Designing a nanobody against a cyanovirin-N domain protein

The target is a cyanovirin-N domain-containing protein from Aspergillus.

Target sequence: MALHKTCEHLQIIRRIDTTDLVADARNSSGRRIPNKIRLDDHIGAKDGRLVWGGQNFTHSAGQVFLEQTEHGAIMCAEMNKDGGSANRQELNLSDKIVNFDGQLRVV

Starting nanobody, numbered sequentially along the chain: QVQLQESGGGLVQPGGSLRLSCAASGDVSSIYYVGWYRQSPGKQRELVATIDIDGDTDHVYSVKGRFTISRENAKNAWYLQMNSLKPEDTGVYYCHAITRRHPQSWGQGTQVTVSS

Co-folded model of the target and the binder:
């Protein structure tokens, strides 16, 4: 089931070393199950770009926030490039994070 | 709604210790994260340490090894143990809760002054 269509209270939480995604995900019985994904286990930074399958993007990120749209939950981040310049990057979390019966998984 | 109340601040000499406490009431089961922030004179409020519902902690580099965030589950209370205090740790310390619902919750702050 789609992340952005089946979850309530979807938030990005910037901690000190990591960025987490938290949500209440709907299961088949209609219950809302608390979930947490450590995004730094699945998302990295390469050449100032956010990439799936990498790690530890938070160390290269400035401001990070979530934009919820009809097409997905979009993580927006100011990414630092080599040489110190920043650029805005977006990654649609709904592309790889899926709700399996109230349990969020990265596919 | 979650209400937070800090205590435990005070005046202490360099090298001393303080333990800050944050008591939560209201919808405490909605809390995902608790953090301690501080606001030093002339600076913006900064995050110092966080703890999630699973007990996982992190601390900013400048306080690692000196400060420890912890939780007492039975009391819905969080602590910041501050050891080896330095004058640069002086500031107002705020407890902050991130919940499943908005808005976020802040305490009113407790003053910590480290001075010889």
């Amino acid at each position: 089931m789609a992340l952005h269509k089946t979850c309530e209270h979807l938030q990005i939480i910037r901690r000190i070393d990591t960025t987490d995604l938290v949500a209440d995900a709907r299961n088949s019985s209609g219950r809302r199950i608390p979930n947490k994904i450590r995004l730094d286990d699945h998302i990295g930074a390469k050449d100032g770009r956010l990439v799936w399958g990498g790690q530890n993007f938070t160390h290269s990120a400035g401001q990070v926030f979530l934009e919820q749209t009809e097409h997905g939950a979009i993580m927006c981040a100011e990414m630092n490039k080599d040489g110190g310049s920043a650029n805005r990057q977006e990654l649609n979390l709904s592309d790889k994070i899926v709700n399996f019966d109230g349990q969020l998984r990265v596919v | 709604q979650v209400q937070l109340q800090e205590s435990g601040g005070g005046l202490v000499q360099p090298g001393g210790s303080l333990r800050l406490s944050c008591a939560a009431s209201g919808d405490v089961s909605s809390i995902y994260y608790v953090g301690w922030y501080r606001q030093s004179p002339g600076k913006q409020r900064e995050l110092v340490a966080t703890i999630d519902i699973d007990g996982d902690t992190d601390h900013v580099y400048s306080v690692k090894g000196r400060f420890t965030i912890s939780r007492e589950n039975a009391k819905n209370a969080w602590y910041l143990q501050m050891n080896s205090l330095k004058p640069e740790d002086t500031g107002v310390y705020y407890c902050h809760a991130i919940t499943r619902r908005h808005p976020q919750s802040w305490g009113q702050g407790t003053q910590v002054t480290v001075s010889s």

Every structure and binding outcome here is a prediction from a computed interface, not a measurement.

The first design is D52Q/D58L, and the prediction is that binding falls sharply from the starting sequence, our baseline. In the baseline, both CDR2 aspartates form salt bridges with target R15, and D52 also pairs with target K36. Neutral replacements cannot keep those charge pairs, a plausible cause, although the variant yields no reliable model of the complex.

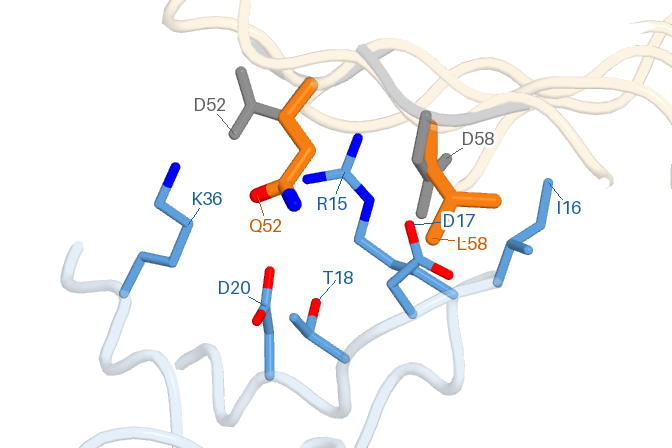
D52Q/D58L overlaid on the baseline pose near target R15, I16 and K36, with old side chains gray, new ones orange and target residues blue. These views use one predicted model apiece and draw its polar contacts as dashes; the description keeps to bonds found in a majority of the models.

The Y32F/I51D/D58I variant is predicted to bind much worse. Phenylalanine lacks the hydroxyl with which CDR1 residue Y32 can hydrogen bond to target D24, and isoleucine cannot replace D58's salt bridge. I51 only grazes target R15, so a charge there may instead disturb the nanobody's own packing. With no dependable pose, these possibilities cannot be separated.

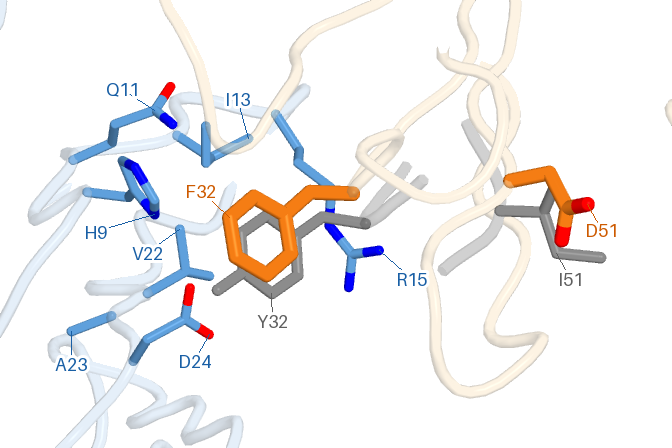
Y32F and I51D with target R15, V22 and D24.

Against the baseline, Y33R/D52E likely loses heavily on binding, and the model finds no convincing placement for it. Y33, in CDR1, lies against target I13, R15 and D20 and hydrogen bonds to D20. Arginine would bring a positive charge next to target R15, while glutamate keeps D52's charge but may overshoot its partners.

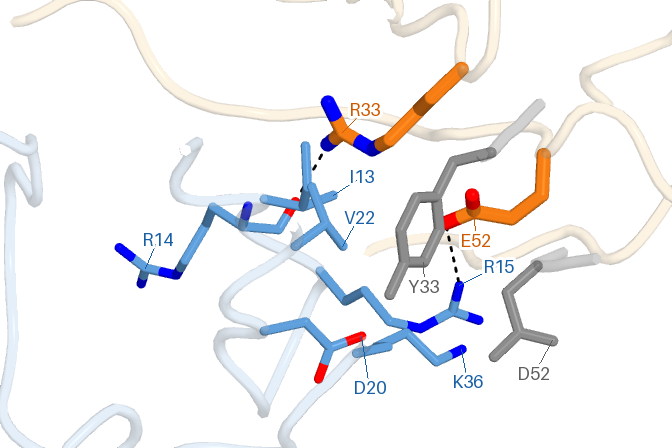
Y33R/D52E with target I13, R15, D20 and K36.

As a variant of the baseline, I51K/D52V is expected to be a far weaker binder. Valine cannot form D52's salt bridges, and lysine adds a positive charge near target R15. Either might be responsible, since the resulting complex is too uncertain to inspect.

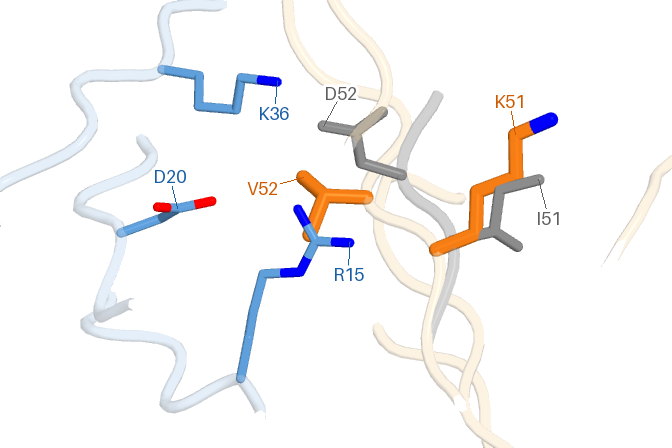
I51K/D52V overlaid on the baseline pose beside target R15, D20 and K36.

Next we model Y33L/D52N/R100I, which appears to leave binding about the same. L33 and N52 rest against target R15, without the former hydrogen bond and salt bridges. In CDR3, I100 keeps contact with target H9 but leaves D24. Binder Y32 may compensate by moving its hydrogen bond from target D24 to D20, and neutralizing D52 removes a like charge near D20. An acid at binder position 52 thus seems dispensable here. The baseline stands.

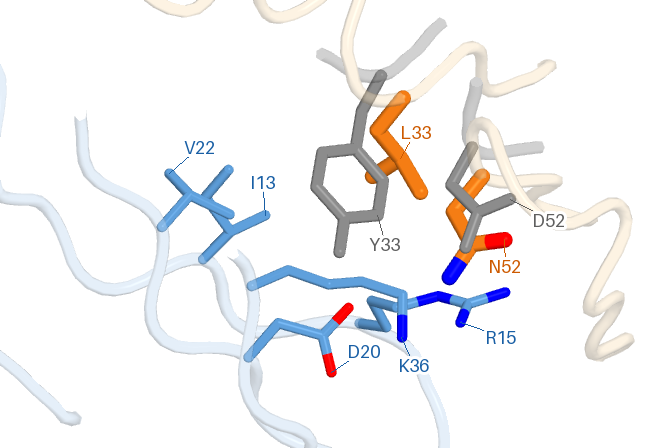
Y33L and D52N with target I13, R15, D20 and K36.

For D58E/H102R, the prediction is that binding goes up. The longer E58 keeps the salt bridge to target R15 and reaches further along that loop, adding hydrogen bonds to T18 and the D17 backbone, though it remains near D17's negative charge. CDR3 position 102 makes no lasting contact before or after, so E58 is the likelier contributor. Both mutations enter the baseline.

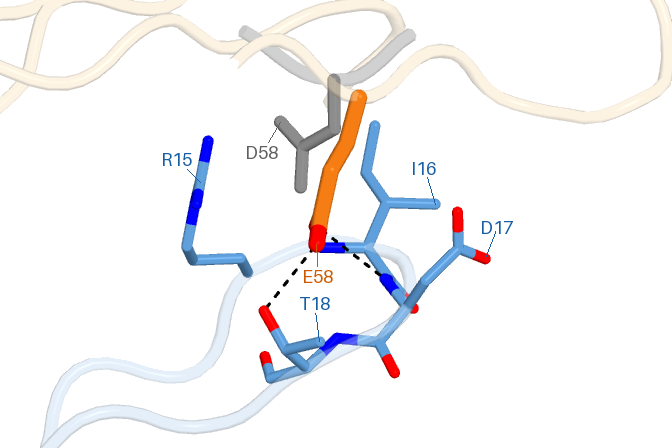
D58E with target R15, I16, D17 and T18.

The Y32R/I51L/E58W variant binds far worse in the prediction, with no trustworthy pose. Tryptophan gives up E58's charge and may be too bulky to preserve its hydrogen bonds to the target loop. Arginine is also an unlikely match for target V22, the hydrophobic residue that Y32 covers. The effect of the conservative I51L is unknown.

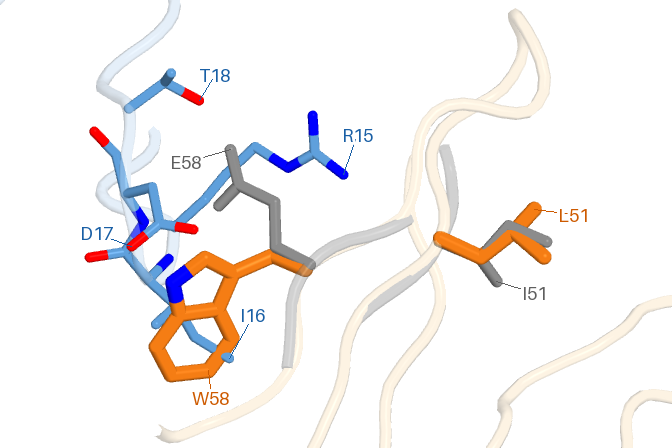
E58W and I51L overlaid on the baseline pose near target R15 through T18.

Compared with the baseline, Y32D/T50I/E58D likely loses on binding. D32 no longer covers target V22. The shortened D58 keeps its salt bridge to target R15 but loses the hydrogen bonds along the loop, and binder D56 loses its own bridge to R15. I50, in CDR2, touches R15 as threonine did, so the shorter side chains at 32 and 58 are the more apparent liabilities.

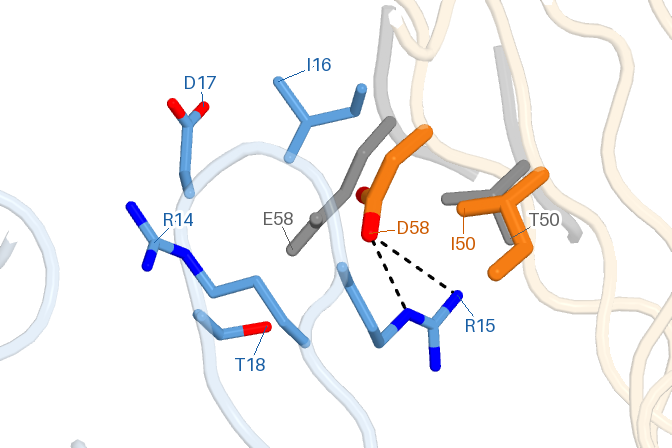
E58D and T50I with target R15 through T18.

Y33R/T50G/P103S is predicted to be a weaker binder than the baseline. R33 gives up tyrosine's contacts with target I13, D20 and V22 and sits close to the like charge of R15. Glycine removes the side chain that T50 laid against R15, while CDR3 position 103 stays off the interface. Repulsion and lost packing around that target arginine could both contribute.

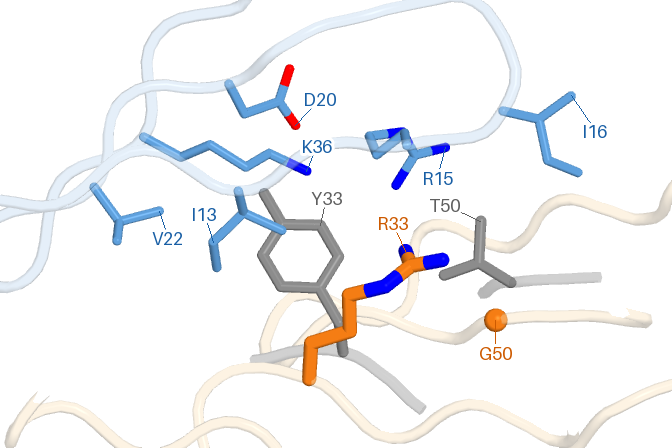
Y33R and T50G with target I13, R15, D20 and V22.

In the model, D52S/R100L appears to leave binding essentially unchanged. S52 touches target K36 but forms no salt bridges. L100 trades the salt bridge with target D24 for packing on H9, V22 and A23, and keeps the backbone hydrogen bond to Q11. Hydrophobic contact may offset the missing charge pairs. Neither mutation is carried forward.

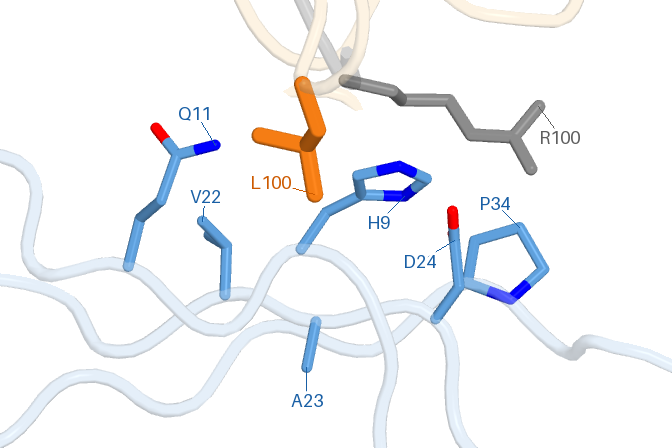
R100L with target H9, Q11, V22, A23 and D24.

The forecast for Y32W/D54I/E58Q is that binding rises. Where tyrosine covered only target V22, the larger W32 spreads across V22, A23, D24 and P34. Q58 keeps glutamate's hydrogen bonds to the target loop, losing the salt bridge to R15 but also the like charge beside D17. I54, in CDR2, gives up its bridge to target K36, and binder D56 takes over that pairing. This design becomes the baseline.

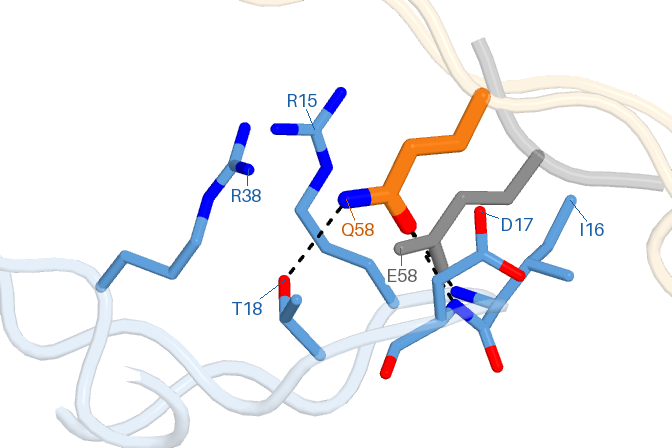
E58Q with target R15, I16, D17 and T18.

The W32Y/Q58E variant, which reverses two of those mutations and keeps I54, is predicted to bind much worse. Y32 shrinks back to target V22 and a hydrogen bond with D24. E58 regains target R15's salt bridge but again lies near D17, and binder D56 lets go of target K36. This suggests that W32, Q58 or both drove the preceding gain, and that I54 alone did not.

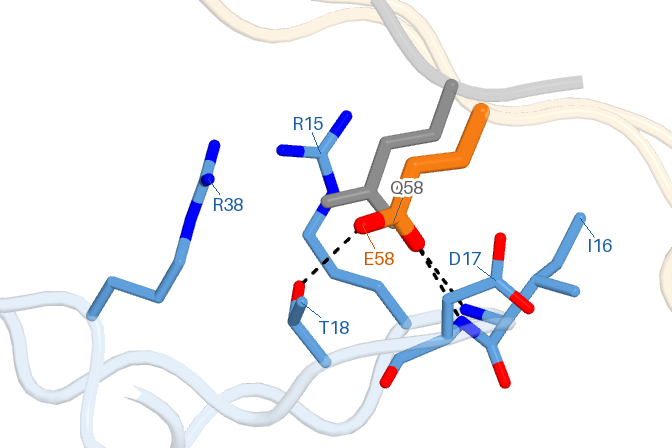
Q58E with target R15, I16, D17 and T18.

Set against the baseline, Q58Y/R100I likely loses by a wide margin. Tyrosine replaces an amide that hydrogen bonds to target I16, D17 and T18, and isoleucine removes R100's salt bridge to target D24. No credible pose emerges to tell these effects apart. R100I was tolerated in an earlier combination, so its effect may depend on the accompanying residues.

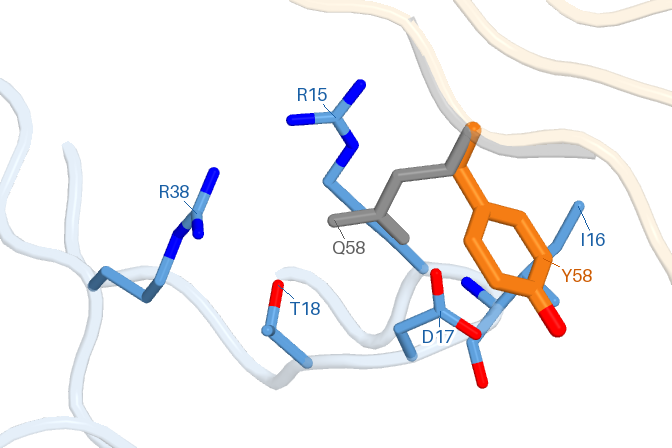
Q58Y overlaid on the baseline pose beside target R15 through T18.

As a variant of the baseline, W32E/Y33R is computed to be a far weaker binder, and its position on the target is unresolved. Both CDR1 aromatics become charged residues, which probably cover target I13, V22 and P34 poorly. Every design carrying R33 has fared worse, though always with other mutations present.

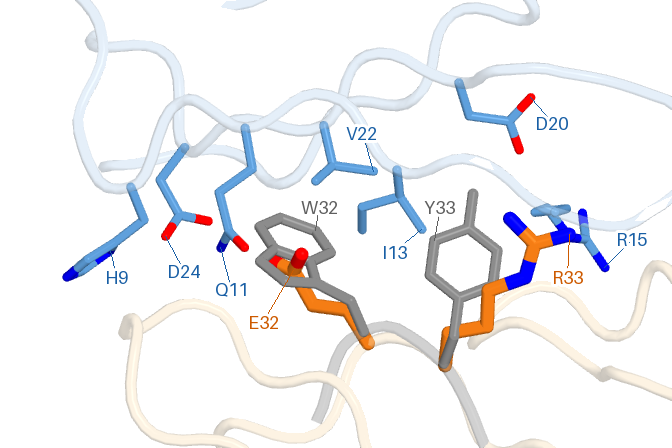
W32E/Y33R overlaid on the baseline pose near target I13, R15, V22 and D24.

We then model I53F/Q58Y, and it appears to enhance binding. I53, in CDR2, had no consistent contact, whereas F53 reaches target P34, N35 and K36. Y58 lies against target R15 and hydrogen bonds to D17 and the I16 backbone, giving up the bond to T18. Because Q58Y also occurred in a much poorer design, the new phenylalanine contact is an attractive explanation, but it is not tested alone. Both mutations join the baseline.

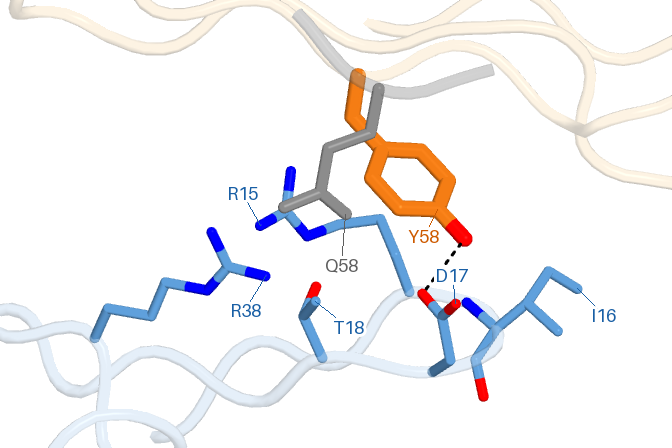
Q58Y with target R15, I16, D17 and T18.

For T50Y/D56Q, predicted binding drops steeply. The small T50 both packs against target R15 and hydrogen bonds to it, and a tyrosine may crowd that spot. Glutamine cannot keep the salt bridge between D56, in CDR2, and target K36. Both explanations are tentative, as the model does not settle on a pose.

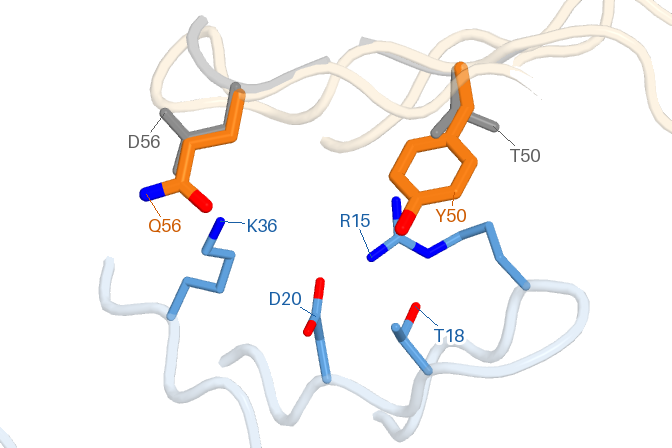
T50Y/D56Q overlaid on the baseline pose near target R15, D20 and K36.

The F53L/I98F variant is expected to bind worse. L53 only brushes target P34 and no longer covers N35 and K36, and neighboring binder residue I54 also loses touch with K36. In CDR3, F98 contacts target I13 just as isoleucine did. The visible losses center on position 53, which supports a role for its aromatic ring, although I98F may contribute.

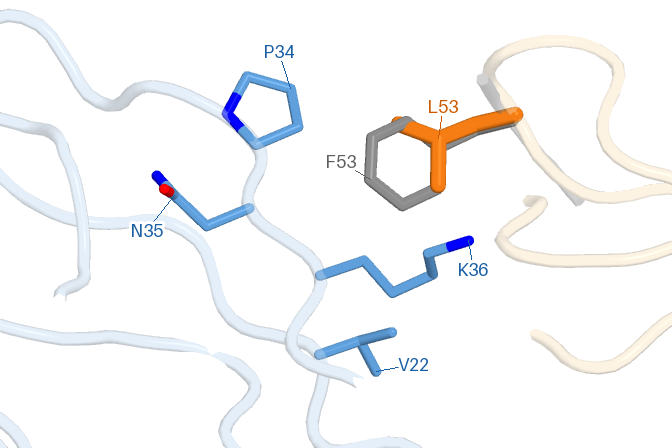
F53L with target V22, P34, N35 and K36.

The best design overall is the baseline established by I53F/Q58Y. It differs from the start by Y32W/I53F/D54I/D58Y/H102R and is predicted to bind far better, with a confidently modeled interface.

Final nanobody: QVQLQESGGGLVQPGGSLRLSCAASGDVSSIWYVGWYRQSPGKQRELVATIDFIGDTYHVYSVKGRFTISRENAKNAWYLQMNSLKPEDTGVYYCHAITRRRPQSWGQGTQVTVSS

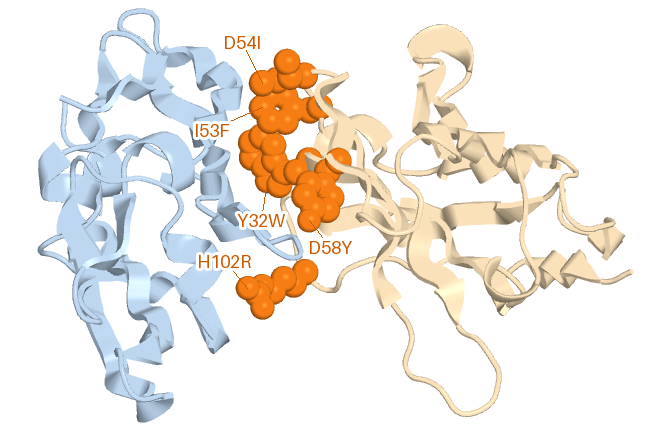
The final complex, with the target pale blue, the binder pale orange and side chains that differ from the start as orange spheres.

For this target, the predictions favor aromatic coverage of the exposed strands. Tryptophan at binder position 32 spans target I13, V22 to D24 and P34, and phenylalanine at 53 covers target P34 to K36. Tyrosine at 33 packs on target I13 and hydrogen bonds to D20, although leucine is tolerated in one combination. At 58, they favor a side chain long enough to hydrogen bond with the target loop at I16 and D17, and the best designs use an uncharged glutamine or tyrosine.

Around these, the modeled interface uses a small polar T50 and framework L47 against target R15, and an acidic D56 paired with target K36. In CDR3, I98 rests on target I13, while the backbone at 99 and 100 hydrogen bonds to target Q11. The charges at binder positions 52 and 100 seem negotiable in some combinations. The predictions disfavor designs with a charge at 32 or 51, arginine at 33, glycine or tyrosine at 50, or leucine at 53 or 58. Since these mutations were all tested alongside others, each is a caution more than a rule.